A phenylalanine at the very end of the target sequence was the only aromatic residue in a site otherwise made of aliphatic side chains, a few lysines and some small or polar residues. The target was a bacterial PfkB family carbohydrate kinase, possibly a single domain of it, and the binder was a 78-residue minibinder. Every structure and outcome here was computed, so effects on binding are plausible estimates and were not measured.

Target sequence: MKVLNVGSLNIDHTYQLERIVAPGETITSKQMSVYAGGKGLNQSIAIARAGIEVYHAGKIGIDGQFLIELCNDSGVNSTFIETGVIPTGNAIIQVTSQGQNSIILYPGANRSLDKAWMTKF

Starting binder: DDDIIILLSDVDGFEFDISRDGDYIFIRYSNDDGDELRLIYSKRDNSLRLIYSDGRFREANVDAEAFERLVRILLAAR

Co-folded model of the target and the binder:
Amino acid sequence: MKVLNVGSLNIDHTYQLERIVAPGETITSKQMSVYAGGKGLNQSIAIARAGIEVYHAGKIGIDGQFLIELCNDSGVNSTFIETGVIPTGNAIIQVTSQGQNSIILYPGANRSLDKAWMTKF
Amino acid sequence: DDDIIILLSDVDGFEFDISRDGDYIFIRYSNDDGDELRLIYSKRDNSLRLIYSDGRFREANVDAEAFERLVRILLAAR
């Protein structure tokens, strides 16, 4: 069984904060973490970890090469991941010690996953 | 080629559902524009049919245990 999983790829920037930043404020985070993300990519990795042969089909920017490396390290075939000039989809995530969060999402290259592009499959 | 299962896992505008009826498992992807991808699996025959809204279809032979494992992954990711 081979799976072709068409879906998003993201770069997630998570900031640990005392509070969500208010308009006009400048605050300092205690910690910042960068993770590979995207519901599509996470699903492909889960499929690979279950021992199923999986290809990921999607789009990234030049800034997303480490997502290709993660695919290779995770057993996800990256042949159908296209690199273009639009930045990789990304999120800025603010998280507080009290469990509040705020997310800024830029879909980026993921917006190019449309019907015309998918007719290749 | 003939054994490739296509999934849509966070494609803008597409939603999916999974249902069961006897020995069958159904996965349906759809959007507001009327585009559709349907997966029809038969546990009895170990067969999968992928049906596109434009009339194309693909068939594959898939072991039931392997397909059930895939379905569990899809449901866990919702």
């Amino acid at each position: 069984m081979k799976v072709l999983n068409v879906g998003s790829l993201n770069i997630d920037h998570t900031y640990q904060l005392e509070r969500i930043v208010a308009p006009g404020e400048t605050i300092t985070s205690k910690q910042m973490s960068v993770y590979a993300g995207g519901k599509g990519l996470n699903q492909s990795i889960a499929i690979a970890r279950a021992g199923i042969e999986v290809y990921h089909a999607g789009k990234i920017g030049i800034d997303g090469q480490f997502l290709i490396e993660l695919c290779n390290d995770s057993g996800v075939n990256s042949t159908f991941i296209e690199t273009g000039v639009i930045p990789t989809g990304n999120a800025i995530i603010q998280v507080t010690s009290q469990g509040q969060n705020s997310i800024i999402l830029y879909p980026g290259a993921n917006r190019s996953l449309d019907k015309a592009w998918m007719t290749k499959f | 080629d003939d054994d490739i299962i296509i999934l849509l896992s966070d494609v803008d505008g597409f939603e999916f559902d999974i249902s069961r009826d006897g020995d069958y498992i159904f996965i349906r992807y759809s959007n507001d524009d009327g585009d559709e991808l349907r997966l029809i699996y038969s546990k009895r025959d170990n067969s999968l049919r992928l049906i596109y809204s434009d009339g194309r279809f693909r068939e594959a032979n898939v072991d039931a245990e392997a397909f059930e494992r895939l379905v569990r992954i899809l449901l866990a990711a919702r």

At the start, the binder's first strand paired with the target's, forming backbone hydrogen bonds to target K2, L4 and V6. The following loop reached target S8, K39 and M118, while the binder's helix lay against target Q43, A46 and I47. Each variant was made from the best design so far, called the parent, and compared with it. Mutations always refer to the binder.

## Variant 1: L7W/V11A

L7W/V11A ranked lower than the parent. Binder L7, in the first strand, had rested against target V3 and N5; tryptophan kept the backbone pairing but lost that side-chain packing. In the loop, alanine gave up the contacts of binder V11 with target V6 and M118. Either loss could have mattered.

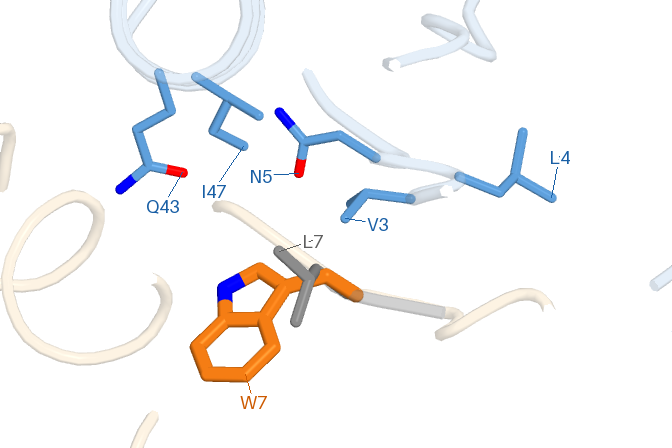
L7W near target V3, L4, N5, Q43 and I47, with the old side chain gray, the new one orange and target residues blue. Only one of the repeated predictions is pictured each time, with dashes for its possible hydrogen bonds; the text follows the consensus of the predictions, so the two can differ.

## Variant 2: L8S/V11A

With L8S/V11A, the modelled interface deteriorated sharply. Binder L8 and V11 had both covered target V6, and their smaller replacements only grazed it. Binder I6 also lost target F121. Stripping nonpolar surface from this patch was a likely cause, though the pair did not show which mutation mattered more.

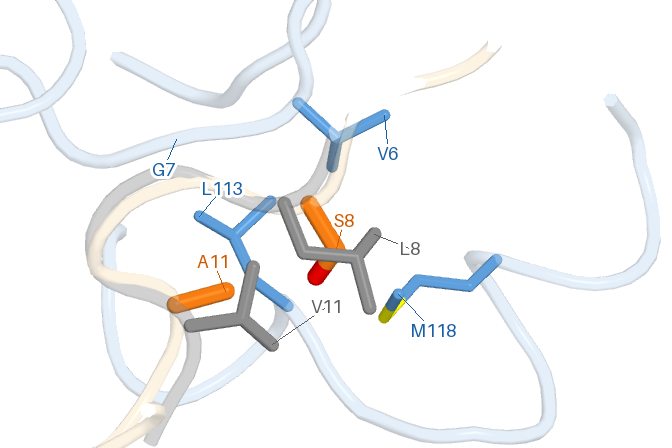
L8S and V11A near target V6, G7, L113 and M118.

## Variant 3: V11I/L70F

V11I/L70F was expected to reduce affinity greatly. Binder V11 had touched target V6 and M118, and binder L70, in the helix, had sat against target V3 and I47. Both replacements added bulk and may have crowded the interface, but the variant could not be placed reliably enough to tell.

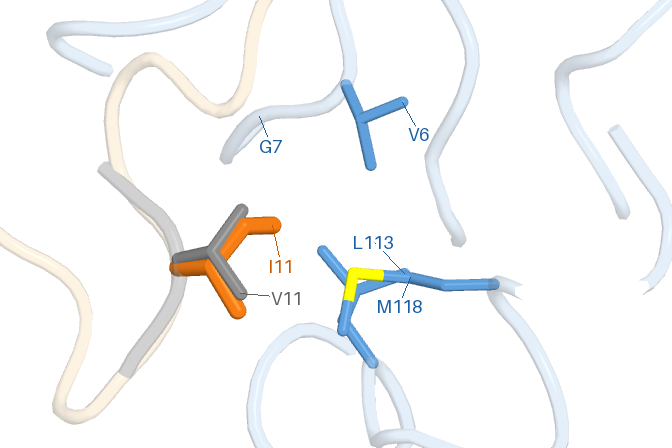
V11I near target V6, G7, L113 and M118.

## Variant 4: A66Q

A66Q left the ranking essentially unchanged, and the parent was kept. Glutamine touched target M1 as alanine had, and binder L70 now reached M1 too. This helix position apparently had room for a longer, polar side chain but gained little from it.

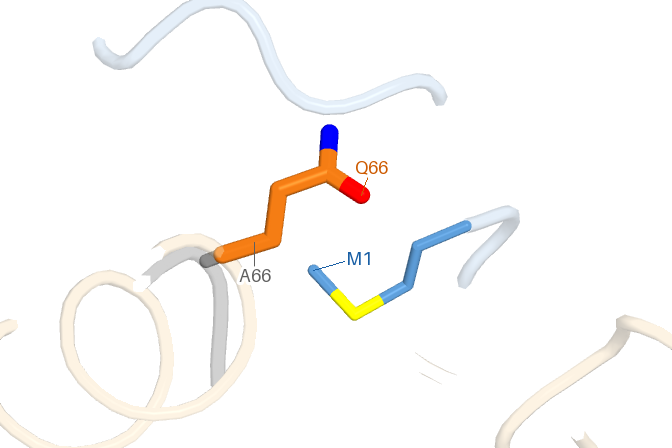
A66Q beside target M1.

## Variant 5: I4L/I5E

I4L/I5E ranked far lower. Binder I4 had leaned on target K2, while I5 touched target M1 and paired with the target's backbone. No trustworthy arrangement emerged for the variant. Both mutations removed β-branched residues, which favor strands, and glutamate added a charge, so the pairing may have been destabilized.

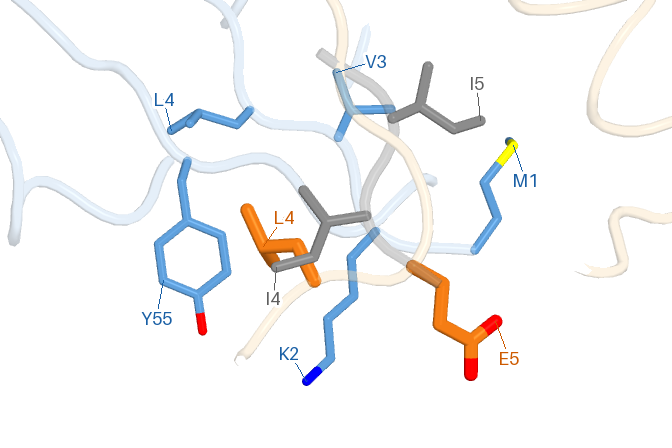
I4L and I5E, laid onto the parent's pose, near target M1, K2, V3, L4 and Y55.

## Variant 6: L8S

L8S alone made the modelled interface deteriorate severely. Serine scarcely reached target V6, which leucine had covered, and binder I6 again lost target F121. A new hydrogen bond from binder S9 to target Q43 did not compensate. This mutation was thus enough for a loss like that of variant 2, probably because a small hydroxyl-bearing side chain cannot shield a nonpolar patch.

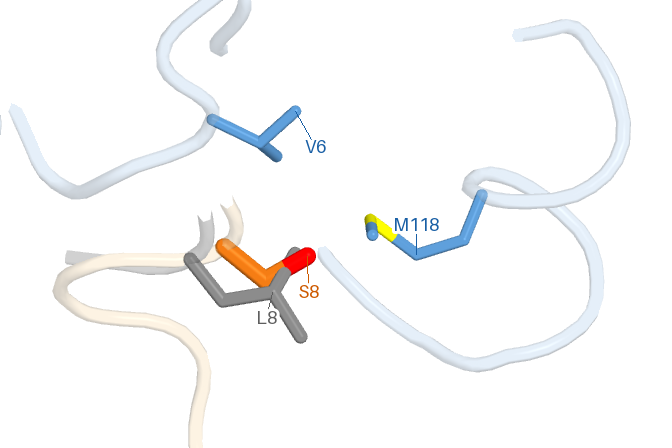
L8S near target V6 and M118.

## Variant 7: I4T/R58Y

A large drop in predicted affinity followed I4T/R58Y. Threonine still touched target K2 and also reached target L4. Binder R58, in the sixth strand, had only brushed target F121; tyrosine found no lasting partner, and binder I6 lost F121 as well. These modest changes did not clearly explain so large a drop.

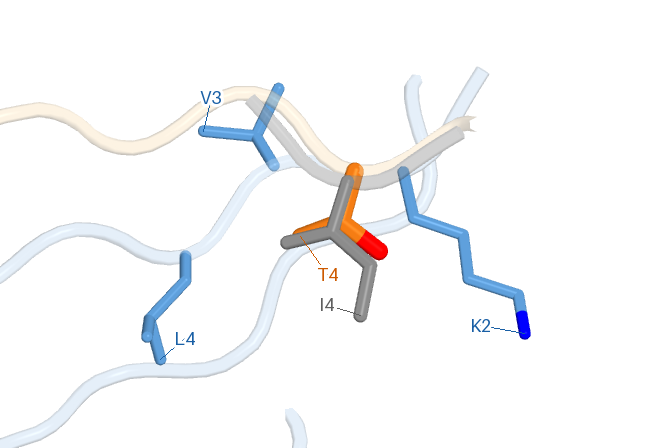
I4T near target K2, V3 and L4.

## Variant 8: I5M

I5M ranked lower than the parent. Methionine preserved the backbone bonds to target K2 and L4 but lost isoleucine's contact with target M1, and binder L74 came away from target Q43. A flexible side chain may have supported the paired strand less well than a more rigid one.

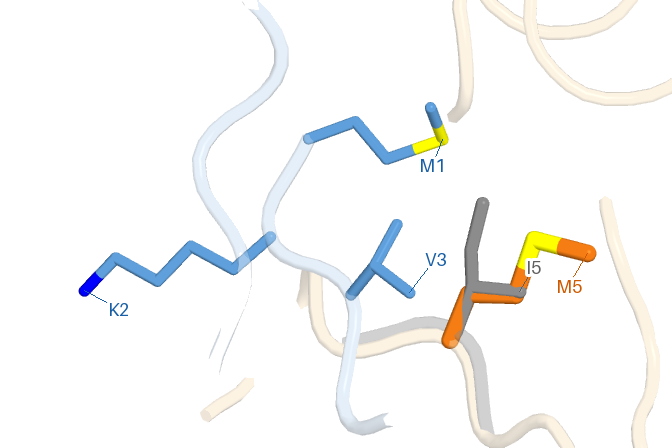
I5M near target M1, K2 and V3.

## Variant 9: R58F/L70M

The modelled interface deteriorated greatly with R58F/L70M. The mutations replaced an arginine at the fringe of target F121 and the helix leucine that met target V3 and I47. The variant's position on the target was too uncertain to assign the loss to either.

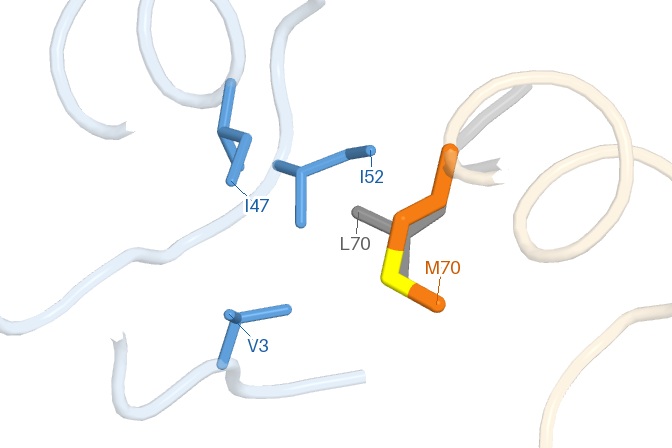
L70M, laid onto the parent's pose, near target V3, I47 and I52.

## Variant 10: L8G/L70F

L8G/L70F also ranked far lower, and yielded no dependable model of the complex. Glycine removed the side chain covering target V6 and tends to loosen strands, while phenylalanine added bulk near target V3 and I47. Given the result for L8S, the change at binder position 8 might have sufficed.

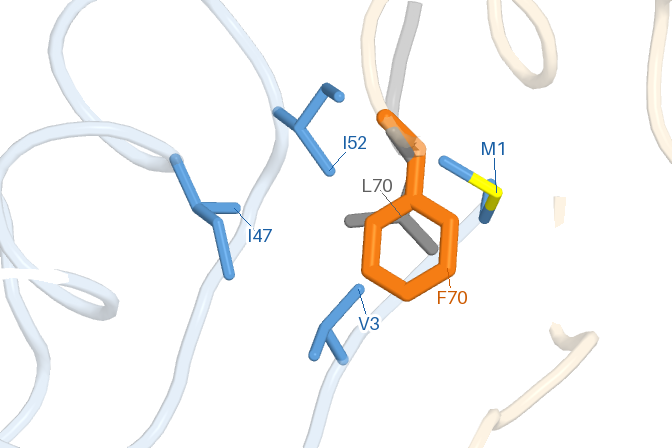
L70F near target M1, V3, I47 and I52.

## Variant 11: I5F/L7F

I5F/L7F was expected to enhance affinity greatly, and it became the new parent. Both phenylalanines kept the backbone pairing. Binder F7 still lay against target V3, though no longer N5, and F5 lost the contact with target M1, so that contact was evidently dispensable. Binder D1 and D3 gained salt bridges to target K2, while S9 lost its hydrogen bond to target N5.

These alternate strand positions point the same way, and their rings may have filled that face better while steadying the strand. Neither mutation was tried alone, so the credit belonged to the pair.

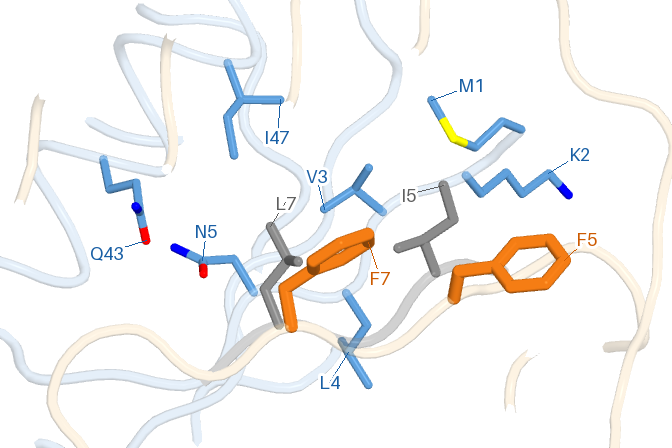
I5F and L7F near target M1, K2, V3, L4, N5, Q43 and I47.

## Variant 12: F7E

F7E ranked far below the new parent. Glutamate lost the packing against target V3 and the backbone bonds to target L4 and V6, retaining only a glancing contact with L4. Binder I4 took over from D3 in pairing with target K2, suggesting that the strand had slipped. A carboxylate was probably too costly to bury beside valine.

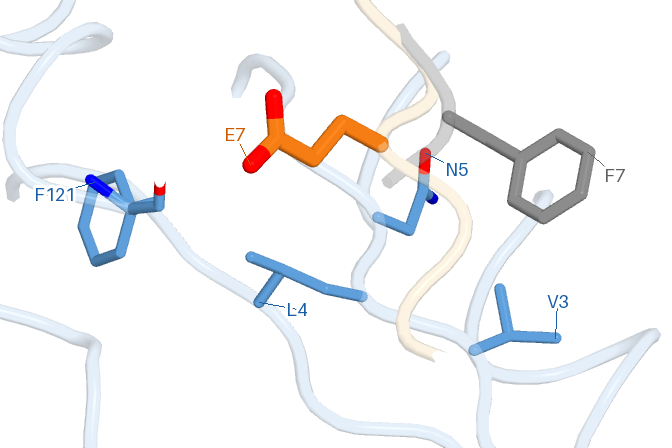
F7E near target V3, L4, N5 and F121.

## Variant 13: D10A

With D10A, the modelled interface deteriorated markedly. In the binder's loop, aspartate had hydrogen-bonded to the side chain and backbone of target S8 and lain against target K39. Alanine kept only the K39 contact, and the distant salt bridges to target K2 disappeared. The carboxylate appeared to anchor this end of the strand in a way a methyl group could not.

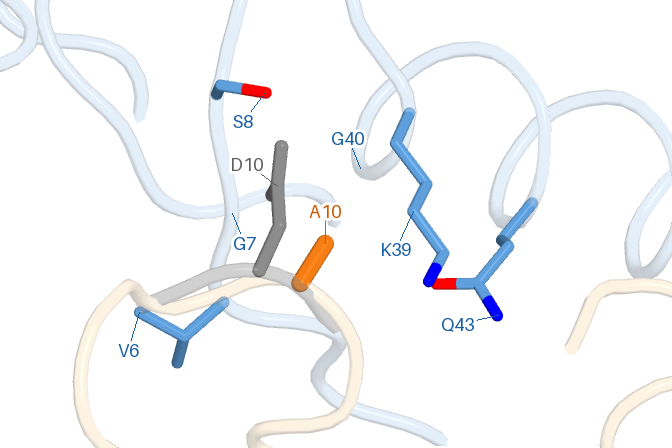
D10A near target V6, G7, S8, K39, G40 and Q43.

## Variant 14: I6V/D10A

I6V/D10A was predicted to reduce affinity substantially. Binder I6 had packed against target L4 and F121, whereas the valine formed backbone bonds with target K2 and L4. Binder A10 lost target S8 and paired with target V6, again implying a shifted strand. Since D10A alone caused a large loss, the effect of I6V remained unclear.

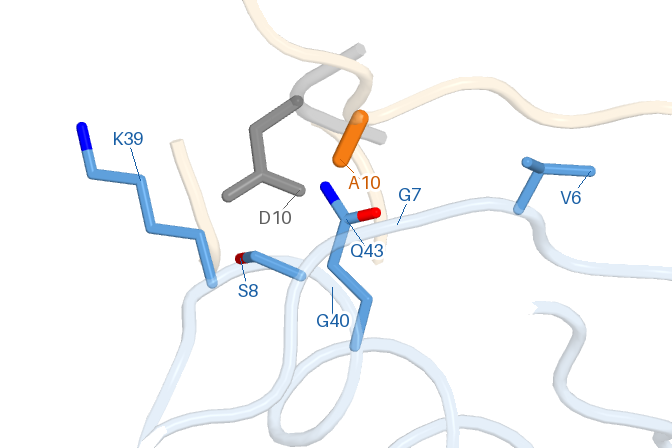
D10A near target V6, G7, S8, K39, G40 and Q43.

## Variant 15: I4E/F7H

I4E/F7H ranked far lower. Binder I4 had touched target K2 and L4, and F7 had covered target V3. Glutamate might in principle pair with the lysine, and histidine retains a ring, but both made the strand more polar. That explanation stayed tentative because the variant had no well-defined placement.

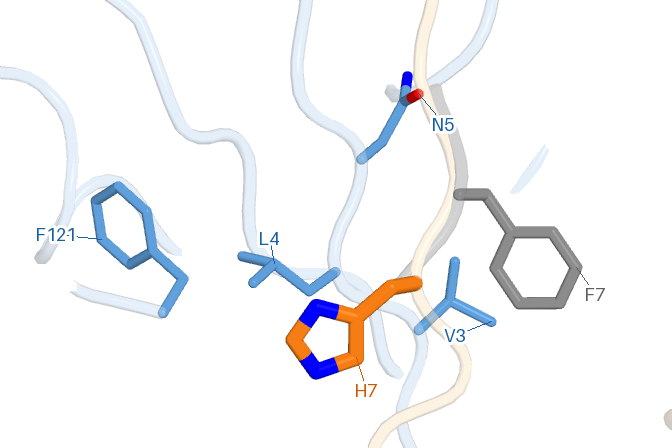
F7H near target V3, L4, N5 and F121.

## Variant 16: F14W

The modelled interface improved with F14W, which was carried forward into the parent. Binder F14, in the loop after the first strand, had touched target M118, yet tryptophan made no persistent contact with the target. The contacts therefore did not explain the gain, although the larger ring may have supported the binder's own fold.

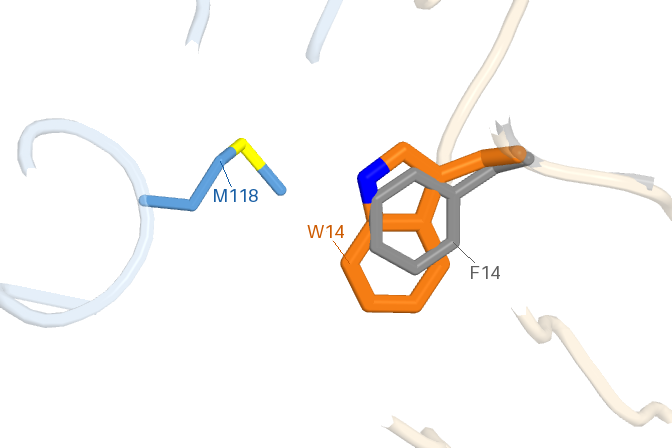
F14W near target M118.

## Variant 17: F7W

F7W was expected to reduce affinity considerably. Tryptophan retained the backbone bonds to target L4 and V6 but lost the packing against target V3, as in variant 1. With the mutation now isolated, the likely reading was that the double ring was too large or wrongly shaped for a space that accepted leucine and phenylalanine.

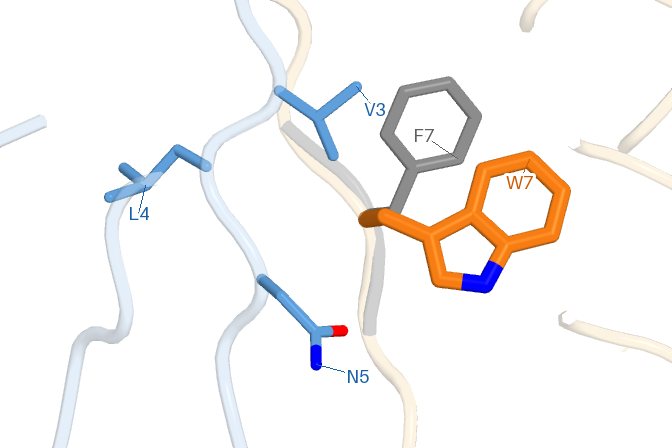
F7W near target V3, L4 and N5.

## Variant 18: L8S

On this parent, L8S ranked far lower once again. Binder L8 had covered target V6 and M118; serine made only a backbone bond to V6, which binder S9 lost. The aromatic mutations had apparently not relieved the need for a nonpolar side chain here.

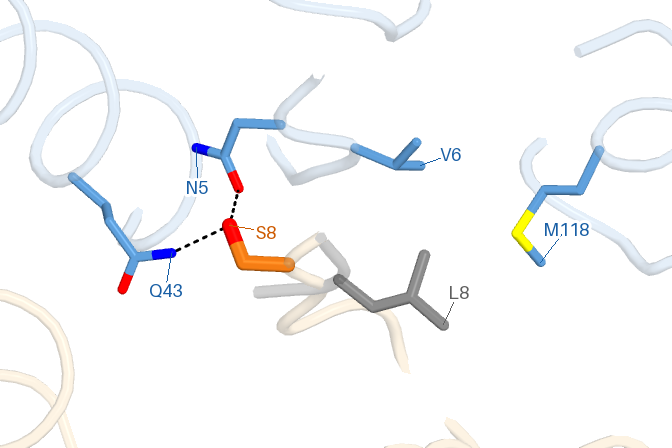
L8S near target N5, V6, Q43 and M118.

## The resulting design

The best design overall was variant 16, carrying I5F/L7F/F14W. It ranked far higher than the starting binder, and its interface was predicted with confidence.

Final binder: DDDIFIFLSDVDGWEFDISRDGDYIFIRYSNDDGDELRLIYSKRDNSLRLIYSDGRFREANVDAEAFERLVRILLAAR

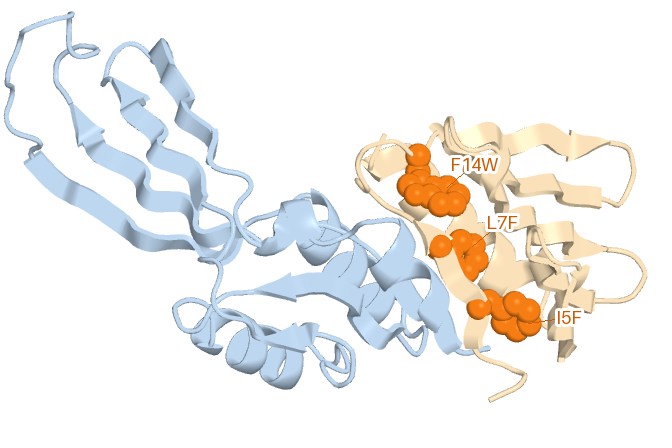
The final complex, with the target pale blue, the binder pale orange and side chains that differ from the start shown as orange spheres.

## What this target wants

The predictions favored a binder strand paired with the backbone of target K2, L4 and V6 and lined with nonpolar side chains. The clearest preferences were leucine at binder position 8 over target V6 and M118, aspartate at 10 bonding to target S8 and G40, and phenylalanines together at 5 and 7, the latter against target V3. Tryptophan at 14 was favored without any steady target contact.

Other contacts were present but never tested singly. Binder I4, I6 and V11 added nonpolar contact along the target strand, and L70 and I73 covered target I47. Binder D1 and D3 formed salt bridges with target K2, as did D35 with target K115.

The predictions argued against serine at binder position 8, alanine at 10, methionine at 5, and glutamate or tryptophan at 7. Every variant altering position 4, 6, 11, 58 or 70 also ranked lower, though always with another mutation present. Overall, they favored close-fitting nonpolar side chains along the paired strand, with acidic residues at its ends and kept out of its middle.